# A minibinder against a sugar fermentation stimulation protein

The binder covers an exposed strand of a sugar fermentation stimulation protein from Gammaproteobacteria, along with the neighbouring helix, loops and a mostly hydrophobic patch of sheet. All structures and binding effects described here are computed, and none is measured.

Target sequence: MRSLKRGQKHLRELMSVAAEGQRAVIFFAVLHSAITRFSPARHIDEKYAQLLSEAQQRGVEILAYKAEISAEGMALKKSLPVTL

Starting binder, 87 residues: EDYIFIIIEIIIDDEDEDEDEKKNNREAEKIAKSMTGGEQKIKVEVSKISGDSLEFEDDDDPDLNLTDDEILAAVVLALKILLERLQ

Co-folded model of the target and the binder:
Amino acid sequence: MRSLKRGQKHLRELMSVAAEGQRAVIFFAVLHSAITRFSPARHIDEKYAQLLSEAQQRGVEILAYKAEISAEGMALKKSLPVTL
Amino acid sequence: EDYIFIIIEIIIDDEDEDEDEKKNNREAEKIAKSMTGGEQKIKVEVSKISGDSLEFEDDDDPDLNLTDDEILAAVVLALKILLERLQ
């Protein structure tokens, strides 16, 4: 809850950038070994979910990658399908 | 004059809003400038957000504690991926 407004602010900034014809990207680095897809938690932050969907429709590129940490360092090995 | 506006969200179990976030943003901007040689106008913001805001297939999240070095490593890797997509 405490960070929800900052994420909403970021999405609004990205949509404004896209409306100006610039390339806007939000990149999610997800540090969770069991995850297989990325989606917003509508039951916890319905507004964030709405803004994320709106940002995609307005041309904001949404990328999500699974981050893995091993003895050899960090890797972003696998893109996650984004379900909005 | 073209800008690429990039926000890198790092998903963790515990998130706070403090001076560490501002430091990570400054370091991420330095890394982006170093990797592009200043040729692309990239704005980077790094933020930590709670995994509670996102839906995972597995609701049992482990505790994730990232050092500043691990956060910046994630930034470097994310920027590499994004720069490859621009080519």

The binder's first strand pairs with target residues R23 to A29 through backbone hydrogen bonds. A long binder loop runs along target L31 to A41, and the second helix rests on target F27, L63 and M74 to L76. Each mutant is built on and compared with the reference, the best design up to that point.

## The paired strand and the long loop

The L54F/D59E mutant is predicted to engage the target far more strongly than the starting design, and becomes the reference. In the loop, L54 reaches only target F38, whereas F54 also meets target F28, S39, P40 and Y48. Position 59 makes no lasting contact either way. The ring filling an aromatic pocket is the likely cause, although neither swap is tested alone.

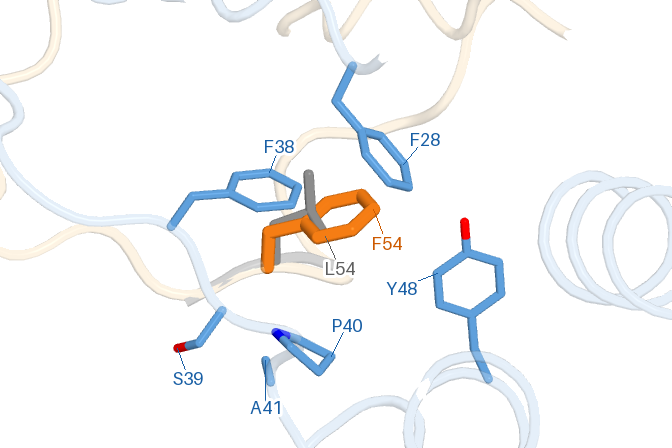
L54F with target F28, F38, S39, P40, A41 and Y48; close-ups show the old side chain in gray, the new one in orange and target residues in blue. In every panel, a dashed line is a polar contact in that particular model; the text counts only contacts that most of the models share.

Following E9I, F56I and R85Y, the target is expected to be bound worse than by the reference. I9 keeps the strand pairing but cannot hydrogen-bond to target H10 as E9 does. I56 loses target V30 and F38, and Y85 exchanges a hydrogen bond to target Y65 for one to target E61. Any of these could contribute.

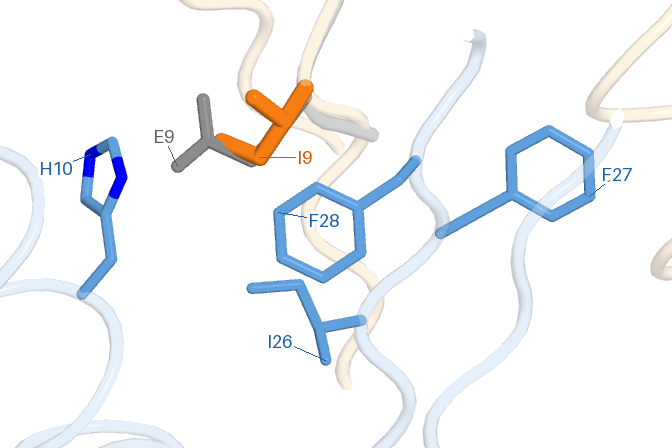
E9I with target H10, I26, F27 and F28.

With I11F alone, modelled binding is far looser. The new strand residue touches the same target F28, V30 and F38, while binder I49 loses target Y48. The contacts explain little, but the ring may be too bulky for a site shared with binder F54.

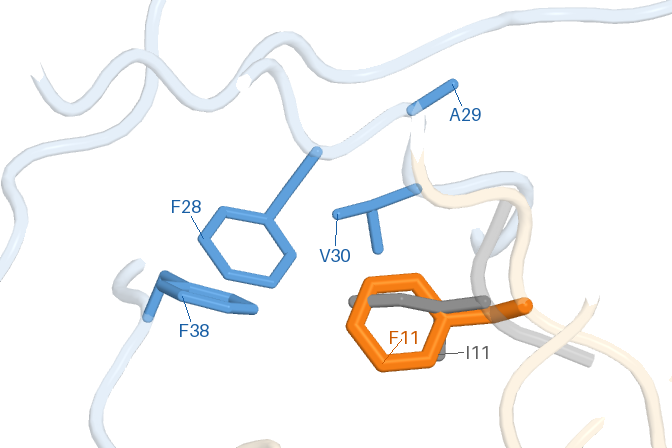
I11F with target F28, A29, V30 and F38.

The F5R/E9N mutant is predicted to engage the target about as strongly as the reference, which stays. R5 forms a salt bridge with target E13 and retains target L14 and V17. N9 gives up target H10 and I26, but binder E45 now hydrogen-bonds to that histidine, so gains and losses may cancel.

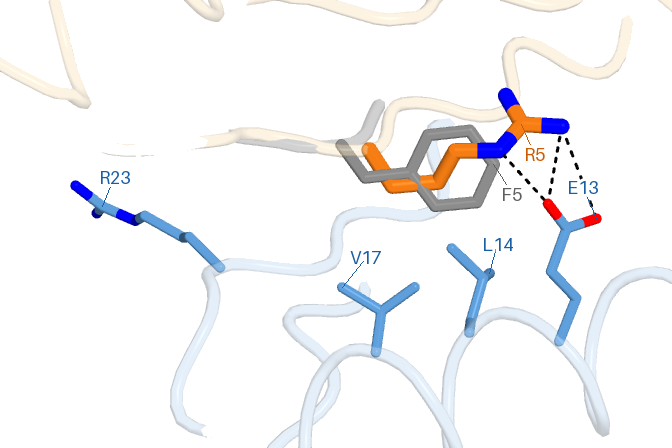
F5R with target E13, L14, V17 and R23.

After F54I and E57Q, predicted binding is worse. Of the pocket residues, I54 holds only target F38, much like the original leucine. Q57 replaces packing on target R37 with hydrogen bonds to target T36 and the R37 backbone, which apparently do not make up for the emptier pocket.

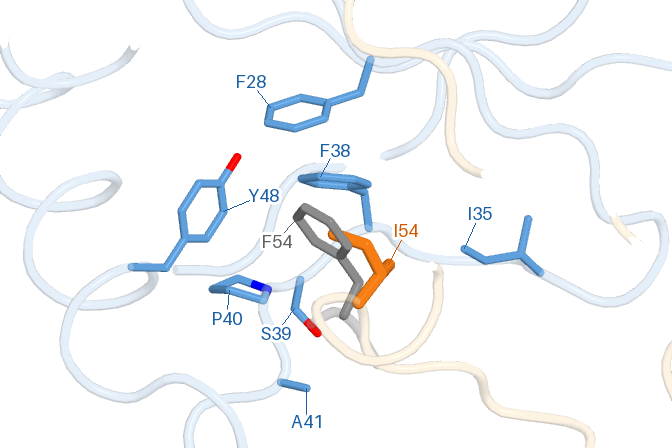
F54I with target F28, I35, F38, S39, P40, A41 and Y48.

Combining E9R, E57R and L66I loosens computed binding. R9 hydrogen-bonds to target Y48 instead of H10, and I66 preserves the contact with target L31. R57 no longer touches target R37, perhaps because their positive charges repel.

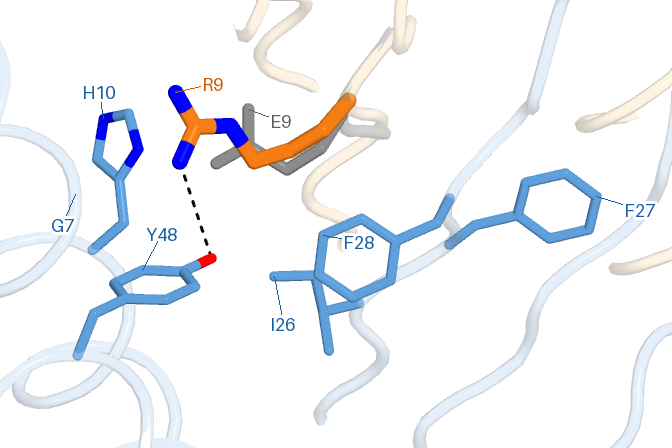
E9R with target G7, H10, I26, F27, F28 and Y48.

The E9I/P62T mutant is modelled to engage the target far less strongly than the reference. I9 again lacks the bond to target H10, and T62 loses the proline's packing on target H32. Removing proline may also make the loop more flexible, but the two effects cannot be separated.

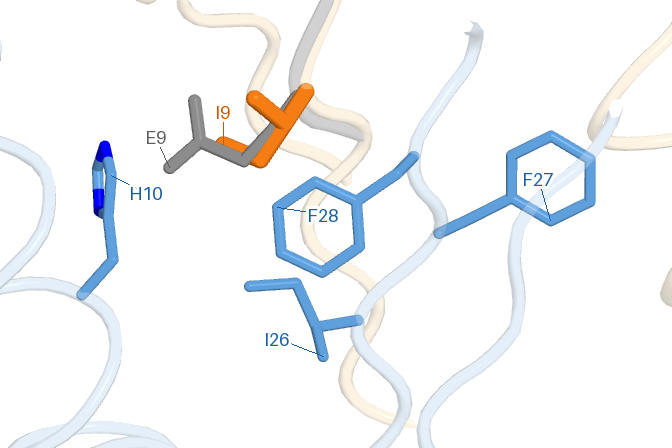
E9I with target H10, I26, F27 and F28.

Following F5L, I11L and F54Y, the target is predicted to be bound far worse. L5 keeps the contacts of F5. L11 retains target V30 but loses F28 and F38, while Y54 stays in the pocket and hydrogen-bonds to target Y48. Given the I11F result, side-chain shape at position 11 is a plausible cause, though burying the tyrosine hydroxyl could also be costly.

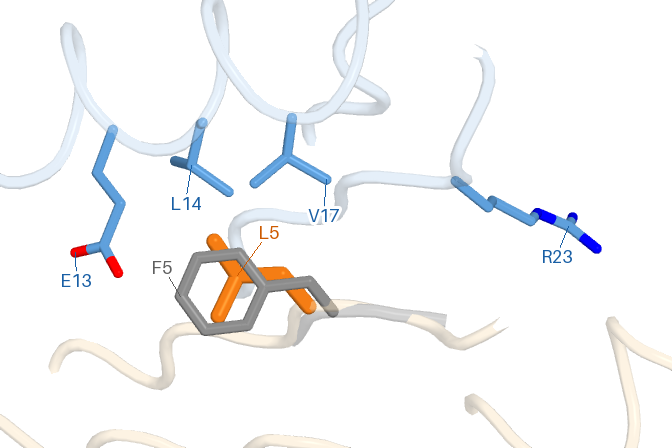
F5L with target E13, L14, V17 and R23.

With I7V, F56L and D58S, expected binding is about as tight as before, and the swaps are not kept. V7 maintains target H10 and L14 and adds I26. L56 keeps only target F38, and position 58 remains at the fringe. The large ring at 56 therefore seems dispensable.

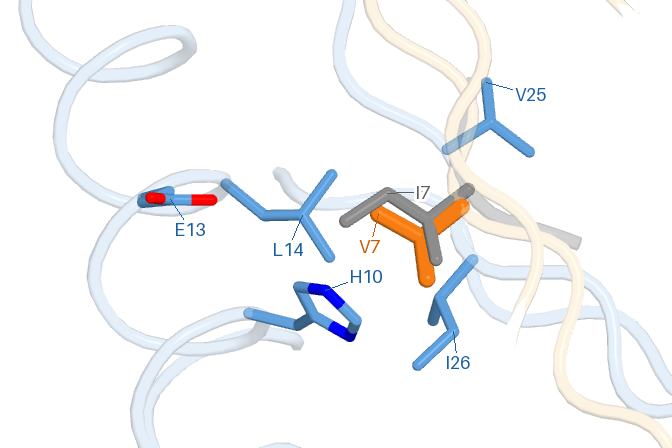
I7V with target H10, E13, L14, V25 and I26.

## The aromatic pocket and the second helix

The F54N/L77V mutant is predicted to engage the target far less strongly than the reference. Small, polar N54 makes no stable contact, and neighbouring S53 loses its backbone bond to target A41. On the helix, V77 keeps target L76 but falls short of M74 and A75. Hydrophobic packing shrinks at both sites, and either loss may matter.

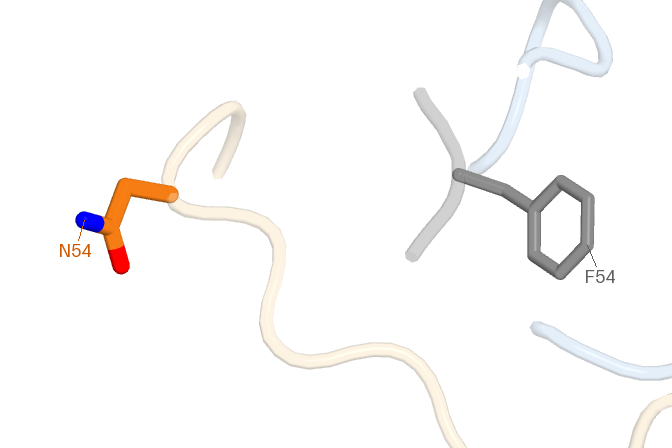
F54N, with the old binder laid onto the new pose and no target residue close enough to be drawn.

After F5R, I7T and E70V, modelled binding is roughly unchanged, so the reference stands. R5 packs only on target V17 and forms no salt bridge this time. T7 keeps target H10 and L14 and adds I26. V70 packs on target M74, which E70 only grazes, with no net benefit apparent.

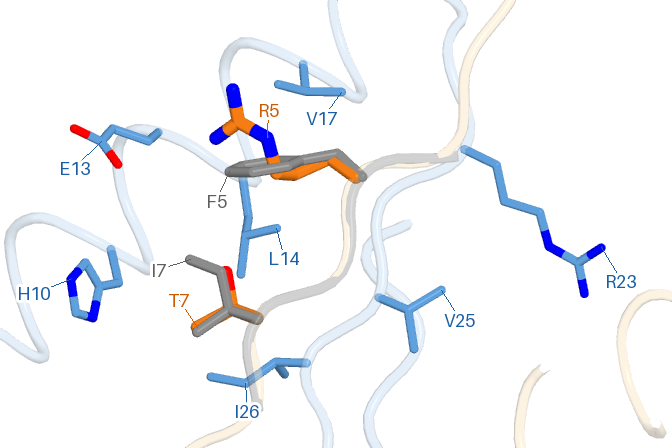
F5R and I7T with target H10, E13, L14, V17, R23, V25 and I26.

With F54M, E70Y and L86I, the binder is predicted to hold about as tightly as the reference, which it does not replace. M54 loses target F28 and S39 but still spans F38, P40 and Y48, suggesting that a long, flexible hydrophobe can stand in for the ring. Y70 gains target M74 as binder A74 loses it, and I86 stays on target R23.

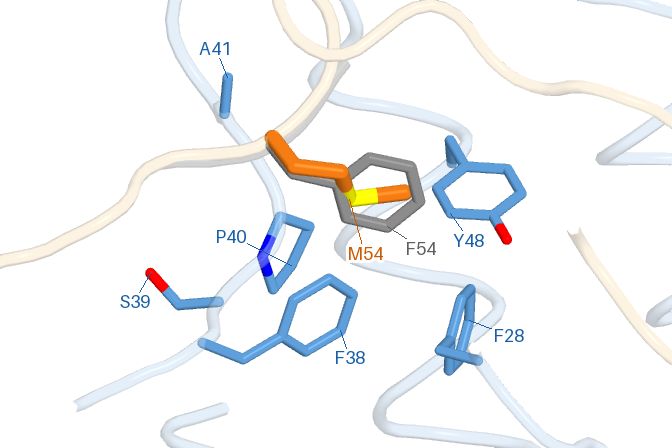
F54M with target F28, F38, S39, P40, A41 and Y48.

## The loop rim and the two binder strands

The single mutant L64I is predicted to engage the target more strongly and becomes the reference. L64 packs on target L31, whereas I64 also reaches H32. Nearby, binder P62 leaves that histidine, while binder E57 and D61 gain hydrogen bonds to the backbone of target A34 and S33, respectively. Branching closer to the backbone may seat the loop more favorably.

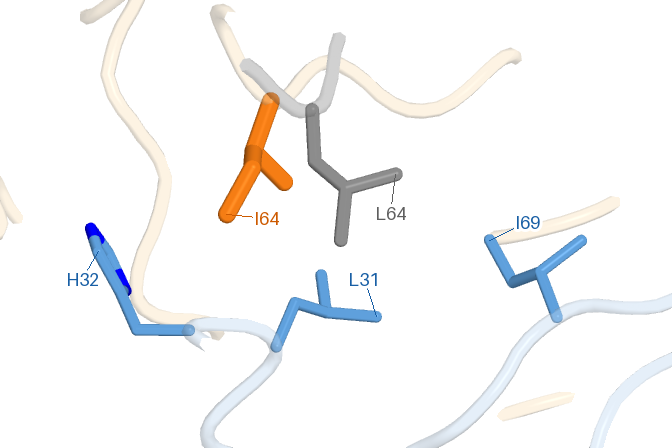
L64I with target L31, H32 and I69.

Following I7T, S47R and S50K, the target is expected to be bound far worse than by the new reference. T7 hydrogen-bonds to target H10 but loses L14. R47 packs on target H10, placing its positive charge close to target R6, and K50 loses the serine's faint contact with target S3. Since I7T appeared earlier without a net penalty, charge repulsion is the likelier explanation.

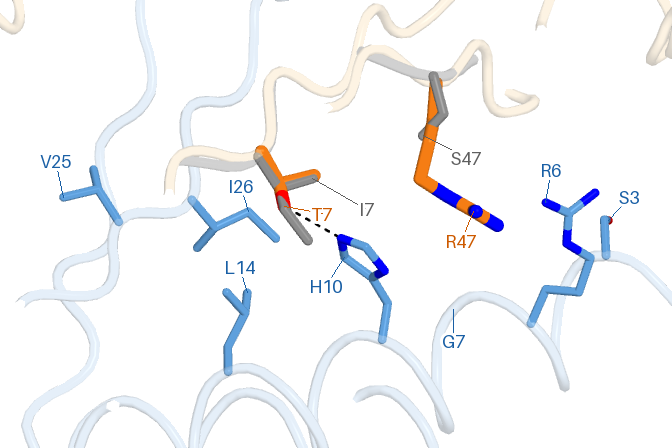
I7T and S47R with target S3, R6, G7, H10, L14, V25 and I26.

With I7T, K48V and F56L, computed binding is tighter, and all three swaps are carried forward. T7 here retains target H10 and L14 and adds I26. L56 keeps target H32 but loses V30 and I35, while binder I11 picks up target V30 and a backbone bond to L31. V48 only brushes target R6, yet replacing lysine removes a like charge from its vicinity. That could explain the gain, although no mutant isolates it.

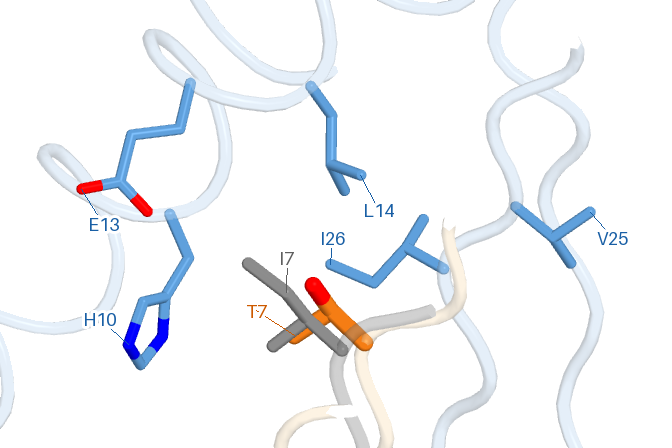
I7T with target H10, E13, L14, V25 and I26.

The F5R/E9N/E70V mutant is predicted to engage the target less strongly than this reference. R5 gains target L14 and the E13 salt bridge but loses Q22. N9 loses target H10 and I26, and V70 shifts from target I69 to M74. Binder S53 also lets go of target D45. Each swap appeared earlier in a neutral mutant, so the combination or the altered background may be responsible.

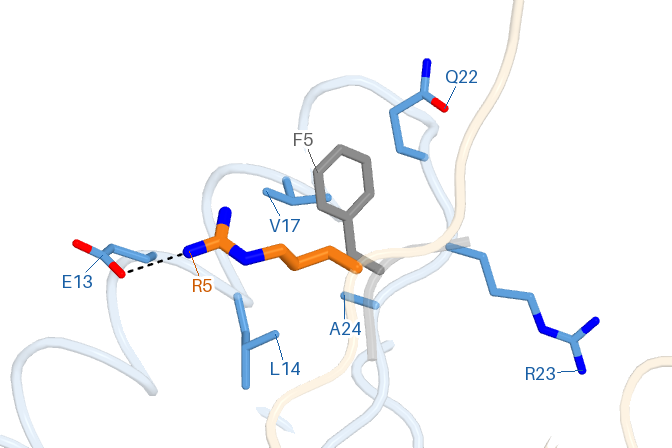
F5R with target E13, L14, V17, Q22, R23 and A24.

## What the target favors

The best design carries I7T, K48V, L54F, F56L, D59E and L64I. It is predicted to bind far better than the starting design, with a confidently modelled interface.

Its sequence: EDYIFITIEIIIDDEDEDEDEKKNNREAEKIAKSMTGGEQKIKVEVSVISGDSFELEDEDDPDINLTDDEILAAVVLALKILLERLQ

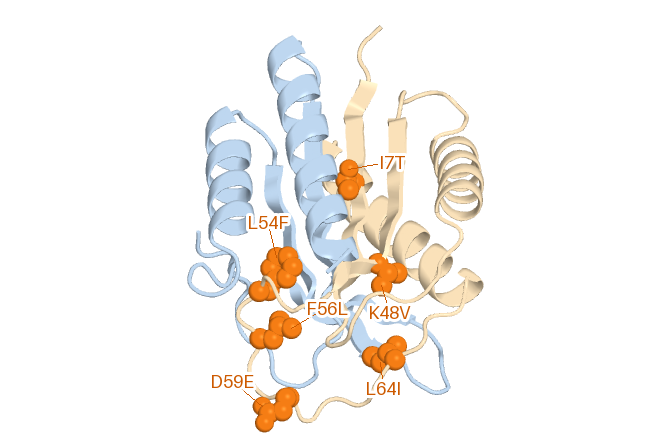
The whole final complex, with the target in pale blue, the binder in pale orange and side chains that differ from the start as orange spheres.

The predictions favor a binder strand paired with target R23 to L31 and hydrophobic side chains against target F28, F38 and Y48. Phenylalanine suits binder position 54, and methionine appears tolerable, whereas mutants with isoleucine, tyrosine or asparagine there fare worse. Isoleucine is preferred at position 11, and over leucine at position 64 beside target L31 and H32.

Glutamate at position 9, hydrogen-bonded to target H10, is the safest choice, since no mutant replacing it improves predicted binding. Position 7 accepts small branched residues, and leucine suffices at 56. Binder L77, I81 and L82 supply the helix's hydrophobic contact with target F27 and M74 to L76, although only L77 is varied, and never alone.

The predictions argue against enlarging position 11 and, more tentatively, against removing binder P62, shortening L77 or placing positive charge near target R6 and R37.